Editing a minibinder against a UBC-like protein from Sistotremastrum

Target sequence: MLSTDDASPASGLVSETLAMEYASLRHPHHLPLGIYVLPDEASLLIWQGVWFLHQGFYANSVLKFKLVFPPNYPDAPPALQFITQVFHPLVREDGLINMEGGFSPWRPREHHVHHVLHWLKAAFKKEGLAAVSETQAWNKEAYRL

Starting binder: MKKPLTKKEKKEVLKIGKKAYRLIEKSPDGNHVFTRRQLIPFISHYAVDNVPGVDLDVAIEYLKEELKDL

Predicted starting complex, target first:
């Protein structure tokens, strides 16, 4: 007997989880100010994002990014990848940000998208930038600046 | 059920929504362009965070109509 059920229940569960998390971002204070996300038209596993920055090096600019969810979300964290070129110690040349400093370990039932977004905002503040260690820095040139 | 926008709120939401649109448009991201279905919610979120007491869904519907030429 051919089994096709290994993906179907998991796919439906991931979709429900992501729909619930997206809806929860509507609650007051869940979404960090200036950061907004929306599921992509082609896939619920990819969310498009914008970040309107009012202060810092990137003041008065918009950073575009995407969240890419693994098929076993929430068992594994999403990847966050900047589309806009960003010069930051945690951000690799291809835009991928190292989230290990905030999510080691990732806790599937406790950590949600809004924690990732709040962590992202904190990582770009003066204190968060100063706290990045050399081993965490995927961009060593940005680390030295 | 949801409160409609006042005249003052409409003016501010539109002003700030257009600012958000221009900020997104000026961002240099190669060939990445948001669709209208993505842009309206993004600029609406930005606007409601900057105009006290405005409901997001009401702002989305308002900006969807006012900016139909995007």
């Amino acid at each position: 007997m051919l089994s096709t059920d290994d993906a179907s229940p998991a796919s439906g569960l991931v979709s429900e989880t992501l729909a619930m998390e997206y809806a929860s971002l509507r609650h007051p204070h869940h979404l960090p100010l200036g950061i907004y996300v929306l599921p992509d038209e082609a896939s619920l596993l990819i969310w498009q994002g914008v970040w309107f920055l009012h202060q810092g090096f990137y003041a008065n600019s918009v950073l575009k990014f995407k969240l890419v969810f693994p098929p076993n979300y929430p068992d594994a964290p999403p990847a966050l990848q900047f589309i806009t070129q960003v010069f930051h110690p945690l951000v690799r040349e291809d835009g991928l940000i190292n989230m290990e400093g905030g999510f080691s370990p990732w806790r599937p039932r406790e950590h949600h998208v809004h924690h990732v977004l709040h962590w992202l905002k904190a990582a770009f503040k003066k204190e968060g930038l100063a706290a990045v260690s050399e081993t965490q820095a995927w961009n060593k040139e940005a680390y030295r600046l | 059920m949801k409160k409609p926008l006042t005249k003052k709120e409409k003016k501010e939401v539109l002003k700030i929504g257009k600012k958000a649109y221009r900020l997104i448009e000026k961002s240099p991201d190669g060939n990445h362009v948001f669709t209208r279905r993505q842009l309206i919610p993004f600029i609406s979120h930005y606007a409601v965070d900057n105009v006290p007491g405005v409901d997001l869904d009401v702002a989305i519907e308002y900006l969807k109509e006012e900016l139909k030429d995007l």

The structures and effects on binding described here are a model's predictions, presumably reasonable but never measured.

1. Problem: The starting binder is the first working design. Its loop residue S27 hydrogen-bonds to the backbone of target V62, while F42 in helix 2 lies against target Y36, V37, L38, Q48, G49 and V50. What follows from S to D at position 27 with F to R at position 42? Solution: Predicted affinity is far lower, and the variant cannot be placed reliably. A charge on this largely nonpolar patch is probably costly, though D27 may contribute.

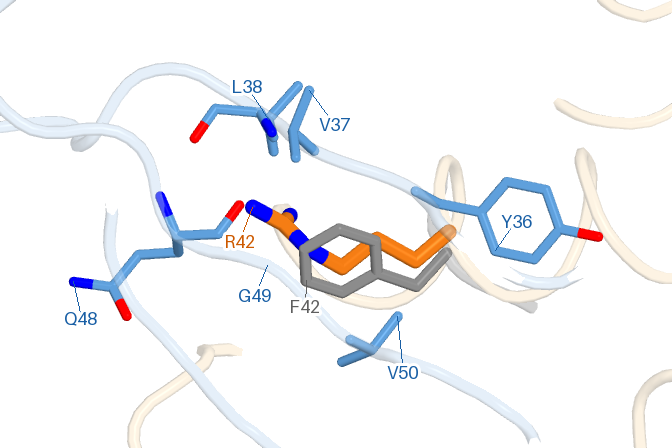
F to R at position 42, overlaid on the earlier pose near target Y36, L38 and V50, with the old side chain gray, the new orange and target residues blue. Each close-up shows one of several predicted models, with close polar atoms joined by dashes; the description keeps to bonds found in a majority of the models.

2. Problem: Binder Y46, a turn beyond F42, touches target Y36, F52 and H54. How does F to Q at position 42 fare with Y to W at position 46? Solution: The pair is predicted to weaken binding greatly, leaving the pose uncertain. Glutamine may be too polar, or tryptophan too bulky.

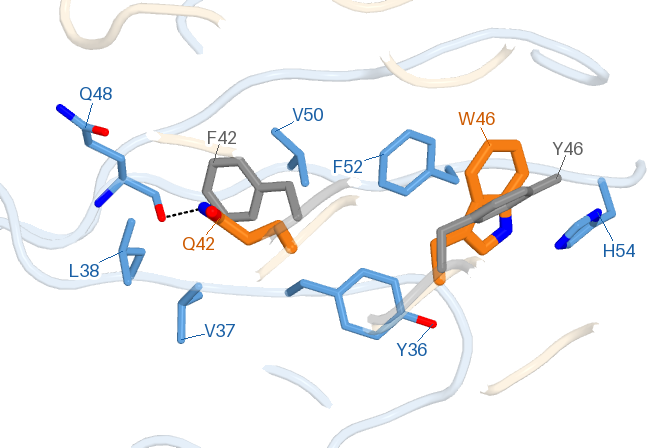
Q42 and W46 near target Y36, V50 and F52.

3. Problem: Binder A20 in helix 1 meets target F52, and D57 in helix 3 forms a salt bridge with target R26. What about A to T at position 20 and D to M at position 57? Solution: Predicted affinity is much lower, with no dependable pose. Crowding near target F52 and the loss of a charge pair are both possible causes.

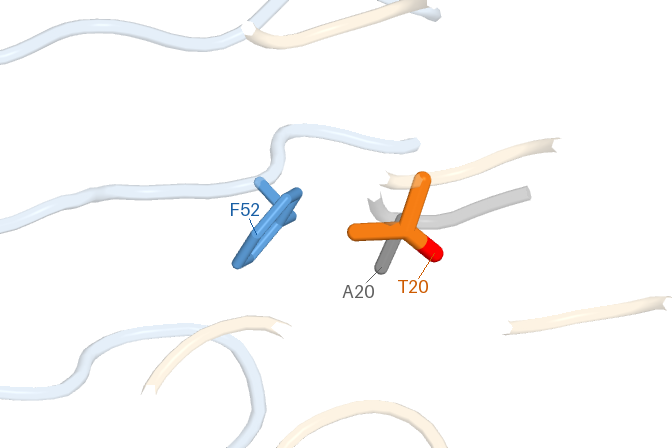
A to T at position 20, beside target F52.

4. Problem: Binder F42 and Y46 both contact target Y36. What happens with F to M at position 42 and Y to I at position 46? Solution: Binding is predicted to weaken sharply, and placement is again uncertain. Both replacements are hydrophobic, so aromatic shape may matter too.

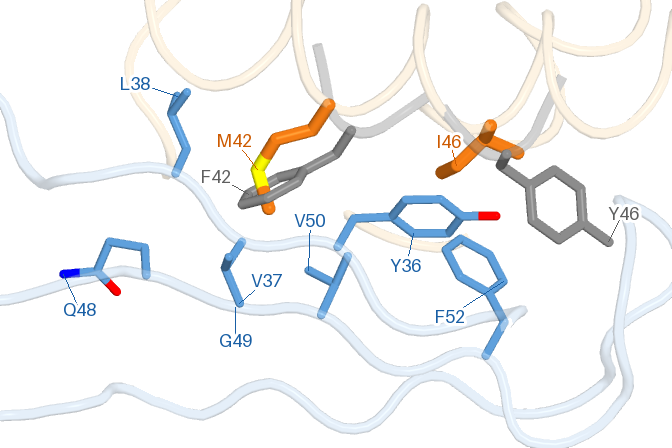
M42 and I46 near target Y36, V50 and F52.

5. Problem: Binder L5, in a loop, has no lasting target contact, and P41 in helix 2 touches target L38. What do L to P at position 5 and P to H at position 41 do? Solution: Predicted affinity is higher, and this becomes the working design. H41 still touches target L38, P5 stays free, and binder G30 replaces H32 in hydrogen-bonding to target K64. Removing proline may steady the helix, but neither edit is tested alone.

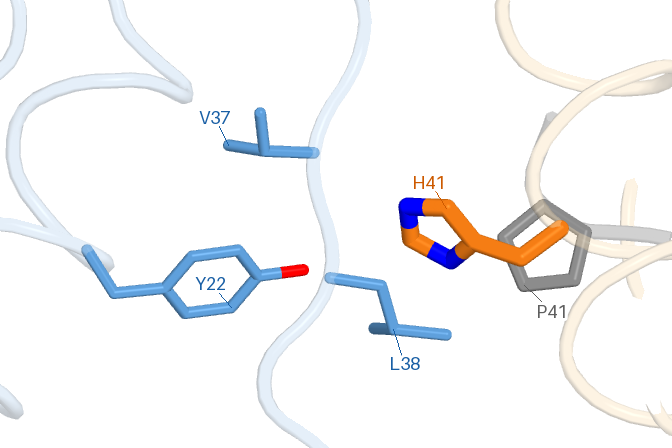
P to H at position 41, near target Y22, V37 and L38.

6. Problem: Binder H45 rests against target Y36, whereas E12, I16 and K68 have no persistent contacts. What comes of E to K at position 12, I to H at position 16, H to Q at position 45 and K to P at position 68? Solution: Together they are predicted to strengthen binding, and all are carried forward. Only Q45 meets the target, still at Y36. Hydrogen bonds shift elsewhere, including a new one from binder Q38 to target D40, but no single cause stands out.

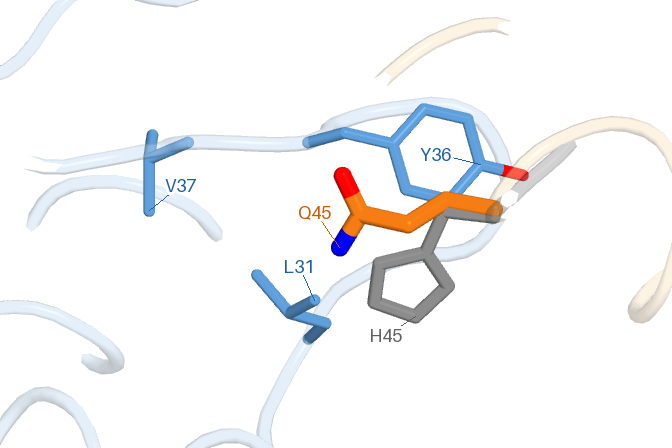
H to Q at position 45, near target L31, Y36 and V37.

7. Problem: Binder F42 retains its broad patch, while D57 now only grazes target R26. How do F to L at position 42 and D to Q at position 57 compare? Solution: Predicted affinity is far lower. L42 reaches target Y36, V37 and V50 but misses L38, Q48 and G49, and Q57 makes no stable contact. Leucine probably covers too little surface.

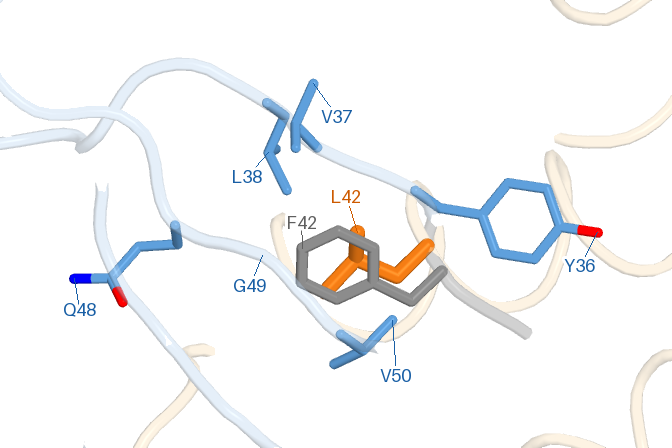
F to L at position 42, among target Y36, L38, Q48 and V50.

8. Problem: Binder L23 in helix 1 contacts target F52, and loop residue D29 pairs with target K64. What is the effect of L to G at position 23 and D to L at position 29? Solution: The variant is predicted to weaken binding. G23 merely brushes target V62, and L29 trades the salt bridge for contact with target I83. Either loss could matter, and glycine may also loosen the helix.

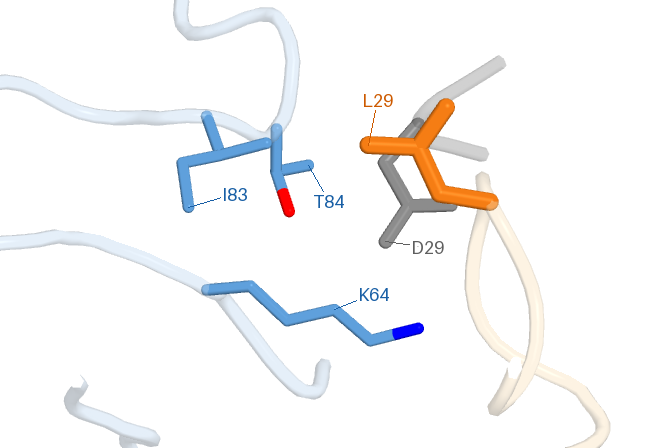
D to L at position 29, near target K64, I83 and T84.

9. Problem: Binder I24 touches target F52 and V62 and shares a backbone hydrogen bond with target K64; L56 grazes target R26. What about I to V at position 24 and L to I at position 56? Solution: Predicted affinity is lower. V24 keeps both nonpolar contacts but loses the hydrogen bond, while I56 remains peripheral. The shorter valine may fit less snugly.

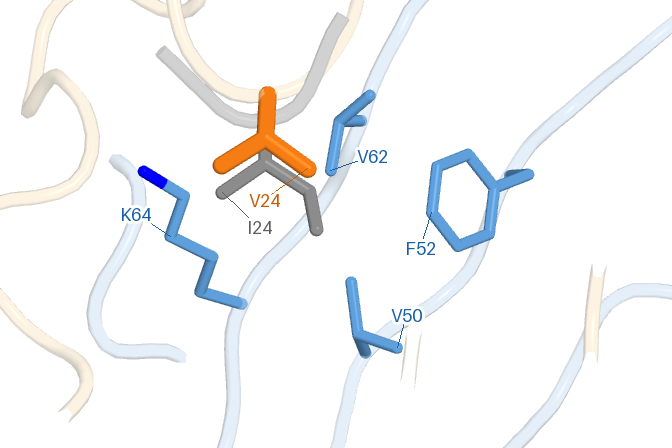
I to V at position 24, near target F52, V62 and K64.

10. Problem: Binder F42 spans the target strands, and D57 skims target R26. What results from F to Y at position 42 and D to N at position 57? Solution: Binding is predicted to weaken, though less than in variant 7. Y42 keeps most contacts and hydrogen-bonds to the backbone of target Q48, but loses G49; N57 has no steady partner. The ring probably preserves coverage, while its hydroxyl may fit awkwardly.

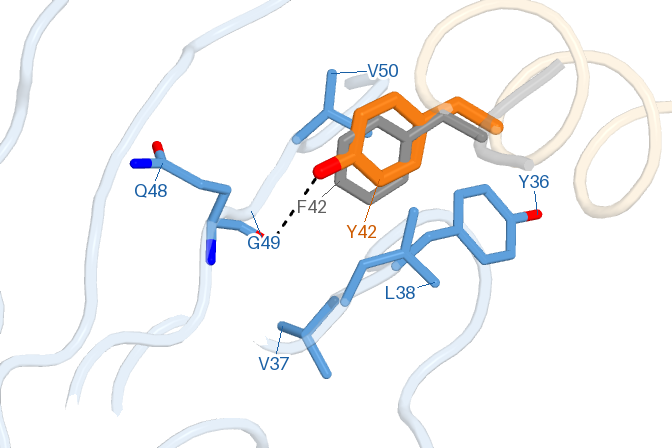
F to Y at position 42, near target Q48, G49 and V50.

11. Problem: Binder Q38 in helix 2 touches target L38 and hydrogen-bonds to target D40; E66 has no regular contact. How do Q to E at position 38 and E to A at position 66 fare? Solution: Predicted affinity is higher, giving a new working design. E38 meets target Q48 and forms a salt bridge with target K64, which plausibly outweighs repulsion from target D40 nearby. A66 makes no contact, though an indirect contribution is possible.

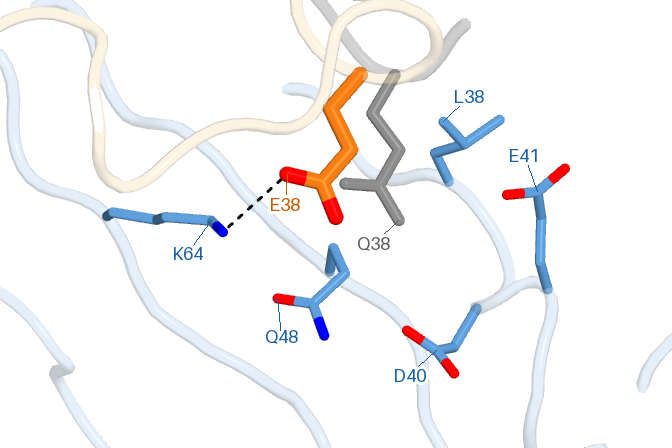
Q to E at position 38, near target D40, Q48 and K64.

12. Problem: Binder A20 touches target F52, and Y46 touches target Y36 and F52. What follows from A to I at position 20 and Y to L at position 46? Solution: This pair is predicted to weaken binding greatly. Both residues keep their partners, so the contacts explain little. Position 20 may lack room, or position 46 may need a ring.

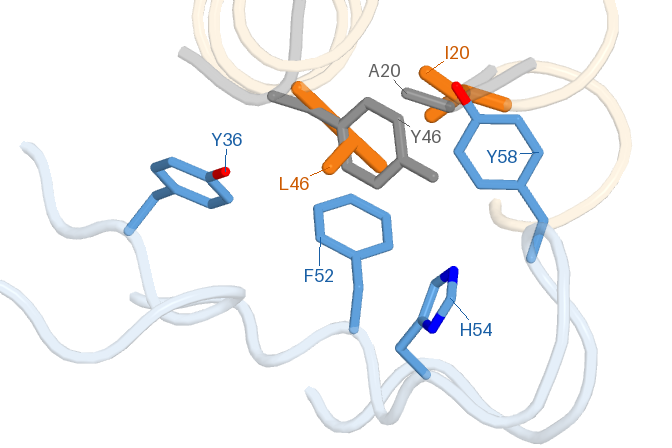
I20 and L46 near target Y36 and F52.

13. Problem: Binder loop residue F34 lies against target V50 and K64. Q45 touches target Y36 and hydrogen-bonds to the backbone of target V37. What do F to D at position 34 and Q to K at position 45 do? Solution: Predicted affinity is much lower. K45 preserves both interactions, whereas D34 gains a salt bridge to target K64 but leaves V50. Losing that nonpolar cover is the likelier cause.

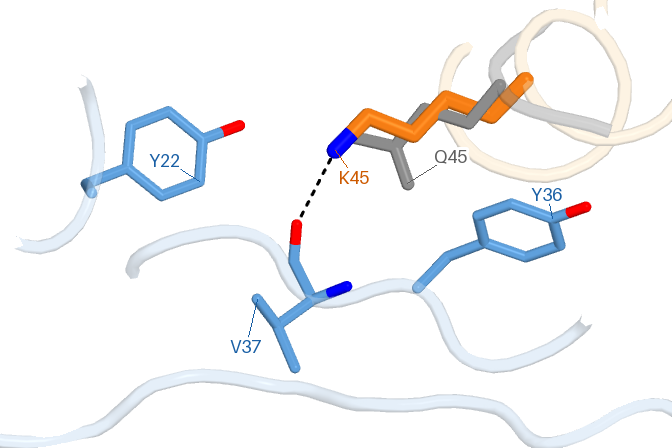
Q to K at position 45, near target Y22, Y36 and V37.

14. Problem: Binder L23, D29, E38 and Q45 engage target F52, T84, K64 and Y36, respectively. What happens with L to Q at position 23, D to L at position 29, E to K at position 38 and Q to L at position 45? Solution: A large weakening of binding is predicted. Q23 stays on target F52, L29 and L45 lose their hydrogen bonds, and K38 turns toward target L38, P39 and E41. The broken salt bridge with target K64 is one of several plausible costs.

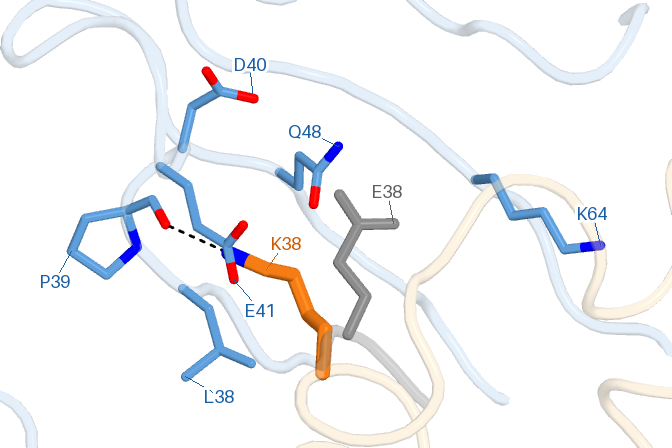
E to K at position 38, near target P39, E41 and K64.

15. Problem: Binder L23, D29 and E38 have those same partners, and D49 in helix 2 hydrogen-bonds to target Y36. What about L to K at position 23, D to S at position 29, E to Q at position 38 and D to R at position 49? Solution: Predicted affinity is far lower. K23 puts a charge beside target F52, S29 leaves target T84, Q38 gives up the salt bridge, and R49 moves to target L31 and L33. These changes probably add up.

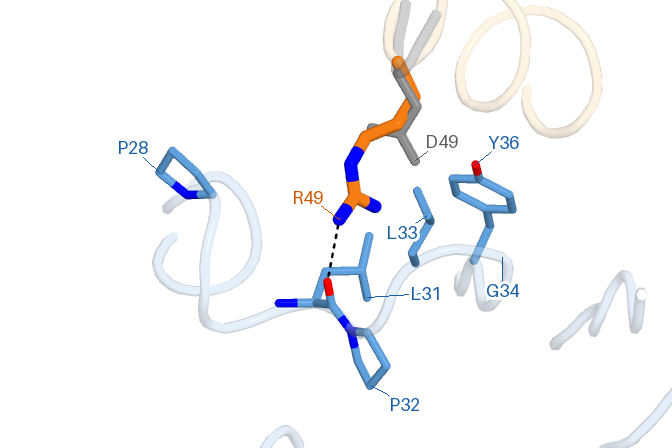
D to R at position 49, near target L31, L33 and Y36.

16. Problem: Binder F42 and Q45 both contact target Y36 and V37. How does F to L at position 42 fare with Q to W at position 45? Solution: The variant is predicted to weaken binding severely. W45 reaches target Y22, L25, R26, L31 and Y36, but L42 again covers less. The added surface apparently cannot make up for losing phenylalanine.

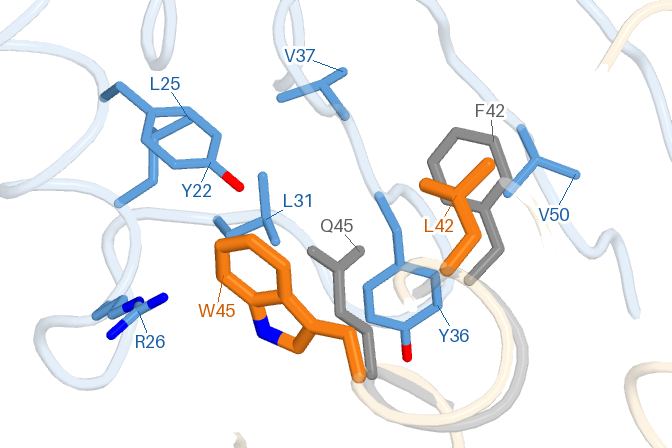
L42 and W45 near target Y22, L31, Y36 and V50.

17. Problem: Binder Q45 bonds to the backbone of target V37, and D57 sits at the edge of target R26. What comes of Q to N at position 45 and D to E at position 57? Solution: Predicted affinity is essentially unchanged, so the working design stays. N45 keeps target Y36 without the hydrogen bond, E57 has no lasting contact, and binder H41 gains a bond to target Y22. The lost interactions seem dispensable or offset.

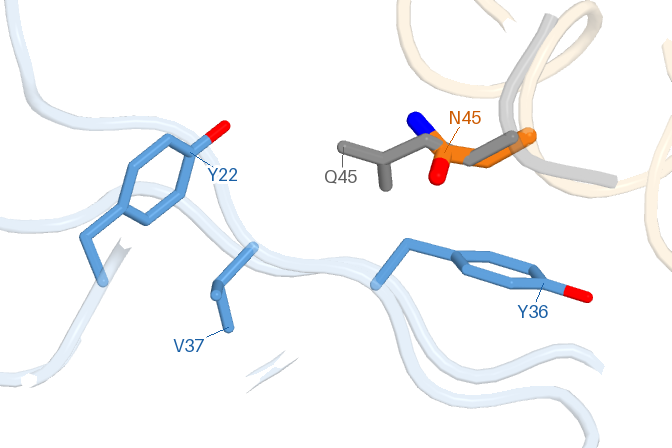
Q to N at position 45, near target Y22, Y36 and V37.

18. Problem: Binder F34 covers target V50 and K64, while D57 hardly reaches target R26. What do F to L at position 34 and D to G at position 57 do? Solution: They are predicted to weaken binding. L34 keeps both partners, but binder E38 loses its salt bridge, and G57 makes no contact. Leucine may support the loop less well, or glycine may destabilize helix 3.

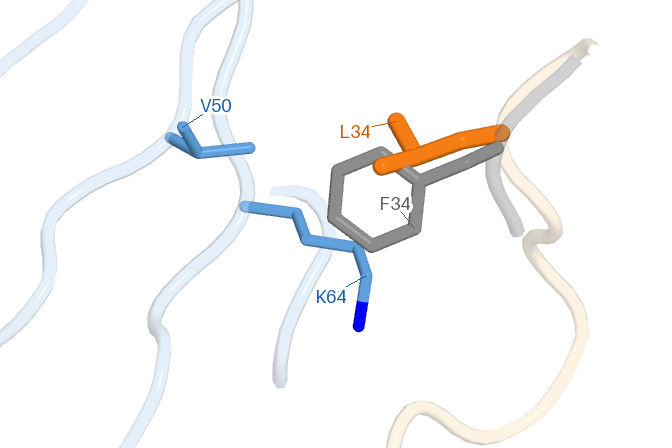
F to L at position 34, beside target V50 and K64.

19. Problem: Binder R37 in helix 2 contacts target L38, hydrogen-bonds to the backbone of target P39 and pairs with target E41; Q45 engages target Y36 and V37. What about R to H at position 37 and Q to K at position 45? Solution: Predicted affinity is about the same, and neither edit is kept. H37 only touches target E41, while K45 stays on target Y36 and hydrogen-bonds to target Y22. Tolerance of K45 here further implicates D34 in variant 13.

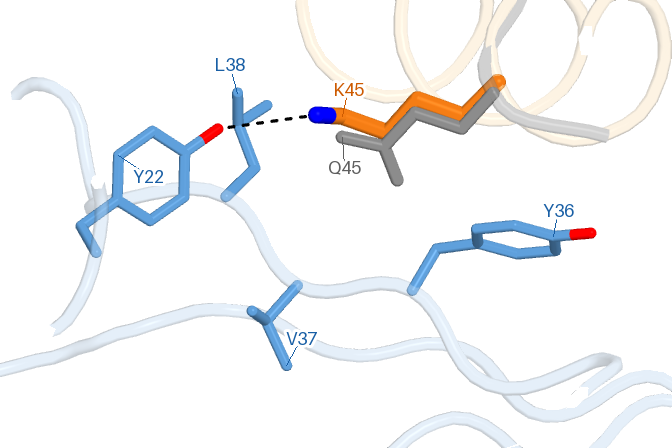
Q to K at position 45, near target Y22, Y36, V37 and L38.

The best design is variant 11, which also carries the edits of variants 5 and 6. Its interface is confidently modelled, and its predicted affinity is far higher than the starting binder's.

Final binder: MKKPPTKKEKKKVLKHGKKAYRLIEKSPDGNHVFTRRELIHFISQYAVDNVPGVDLDVAIEYLKEALPDL

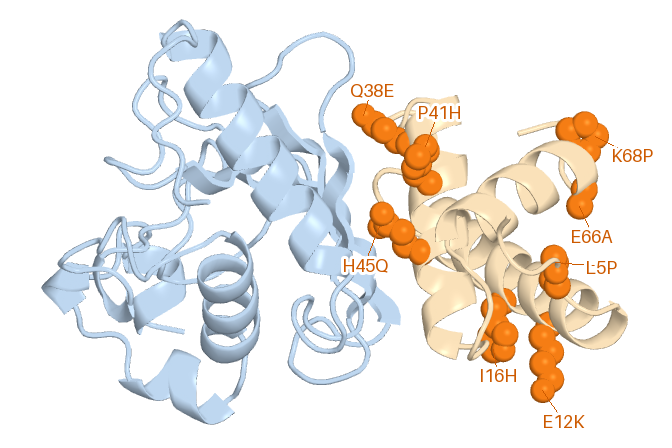
The final complex, with the target pale blue, the binder pale orange and side chains that differ from the start as orange spheres.

The predictions favor aromatic cover of the target's strands: binder F42 across target Y36, L38 and V50, F34 on target V50 and K64, and Y46 on target Y36 and F52. Around target F52, they favor a small residue at binder position 20 and nonpolar L23 and I24. At the margins, they favor binder E38 paired with target K64, with D29 and D49 hydrogen-bonding to target T84 and Y36. Binder position 45 accepts several polar side chains, and position 37 appears tolerant.

Because edits always come in groups, these preferences are inferences. The predictions argue most consistently against replacing binder F42, even with leucine or tyrosine, and also against charge at positions 23 and 34, branched side chains at position 20, and trading a close nonpolar fit for an extra polar bond.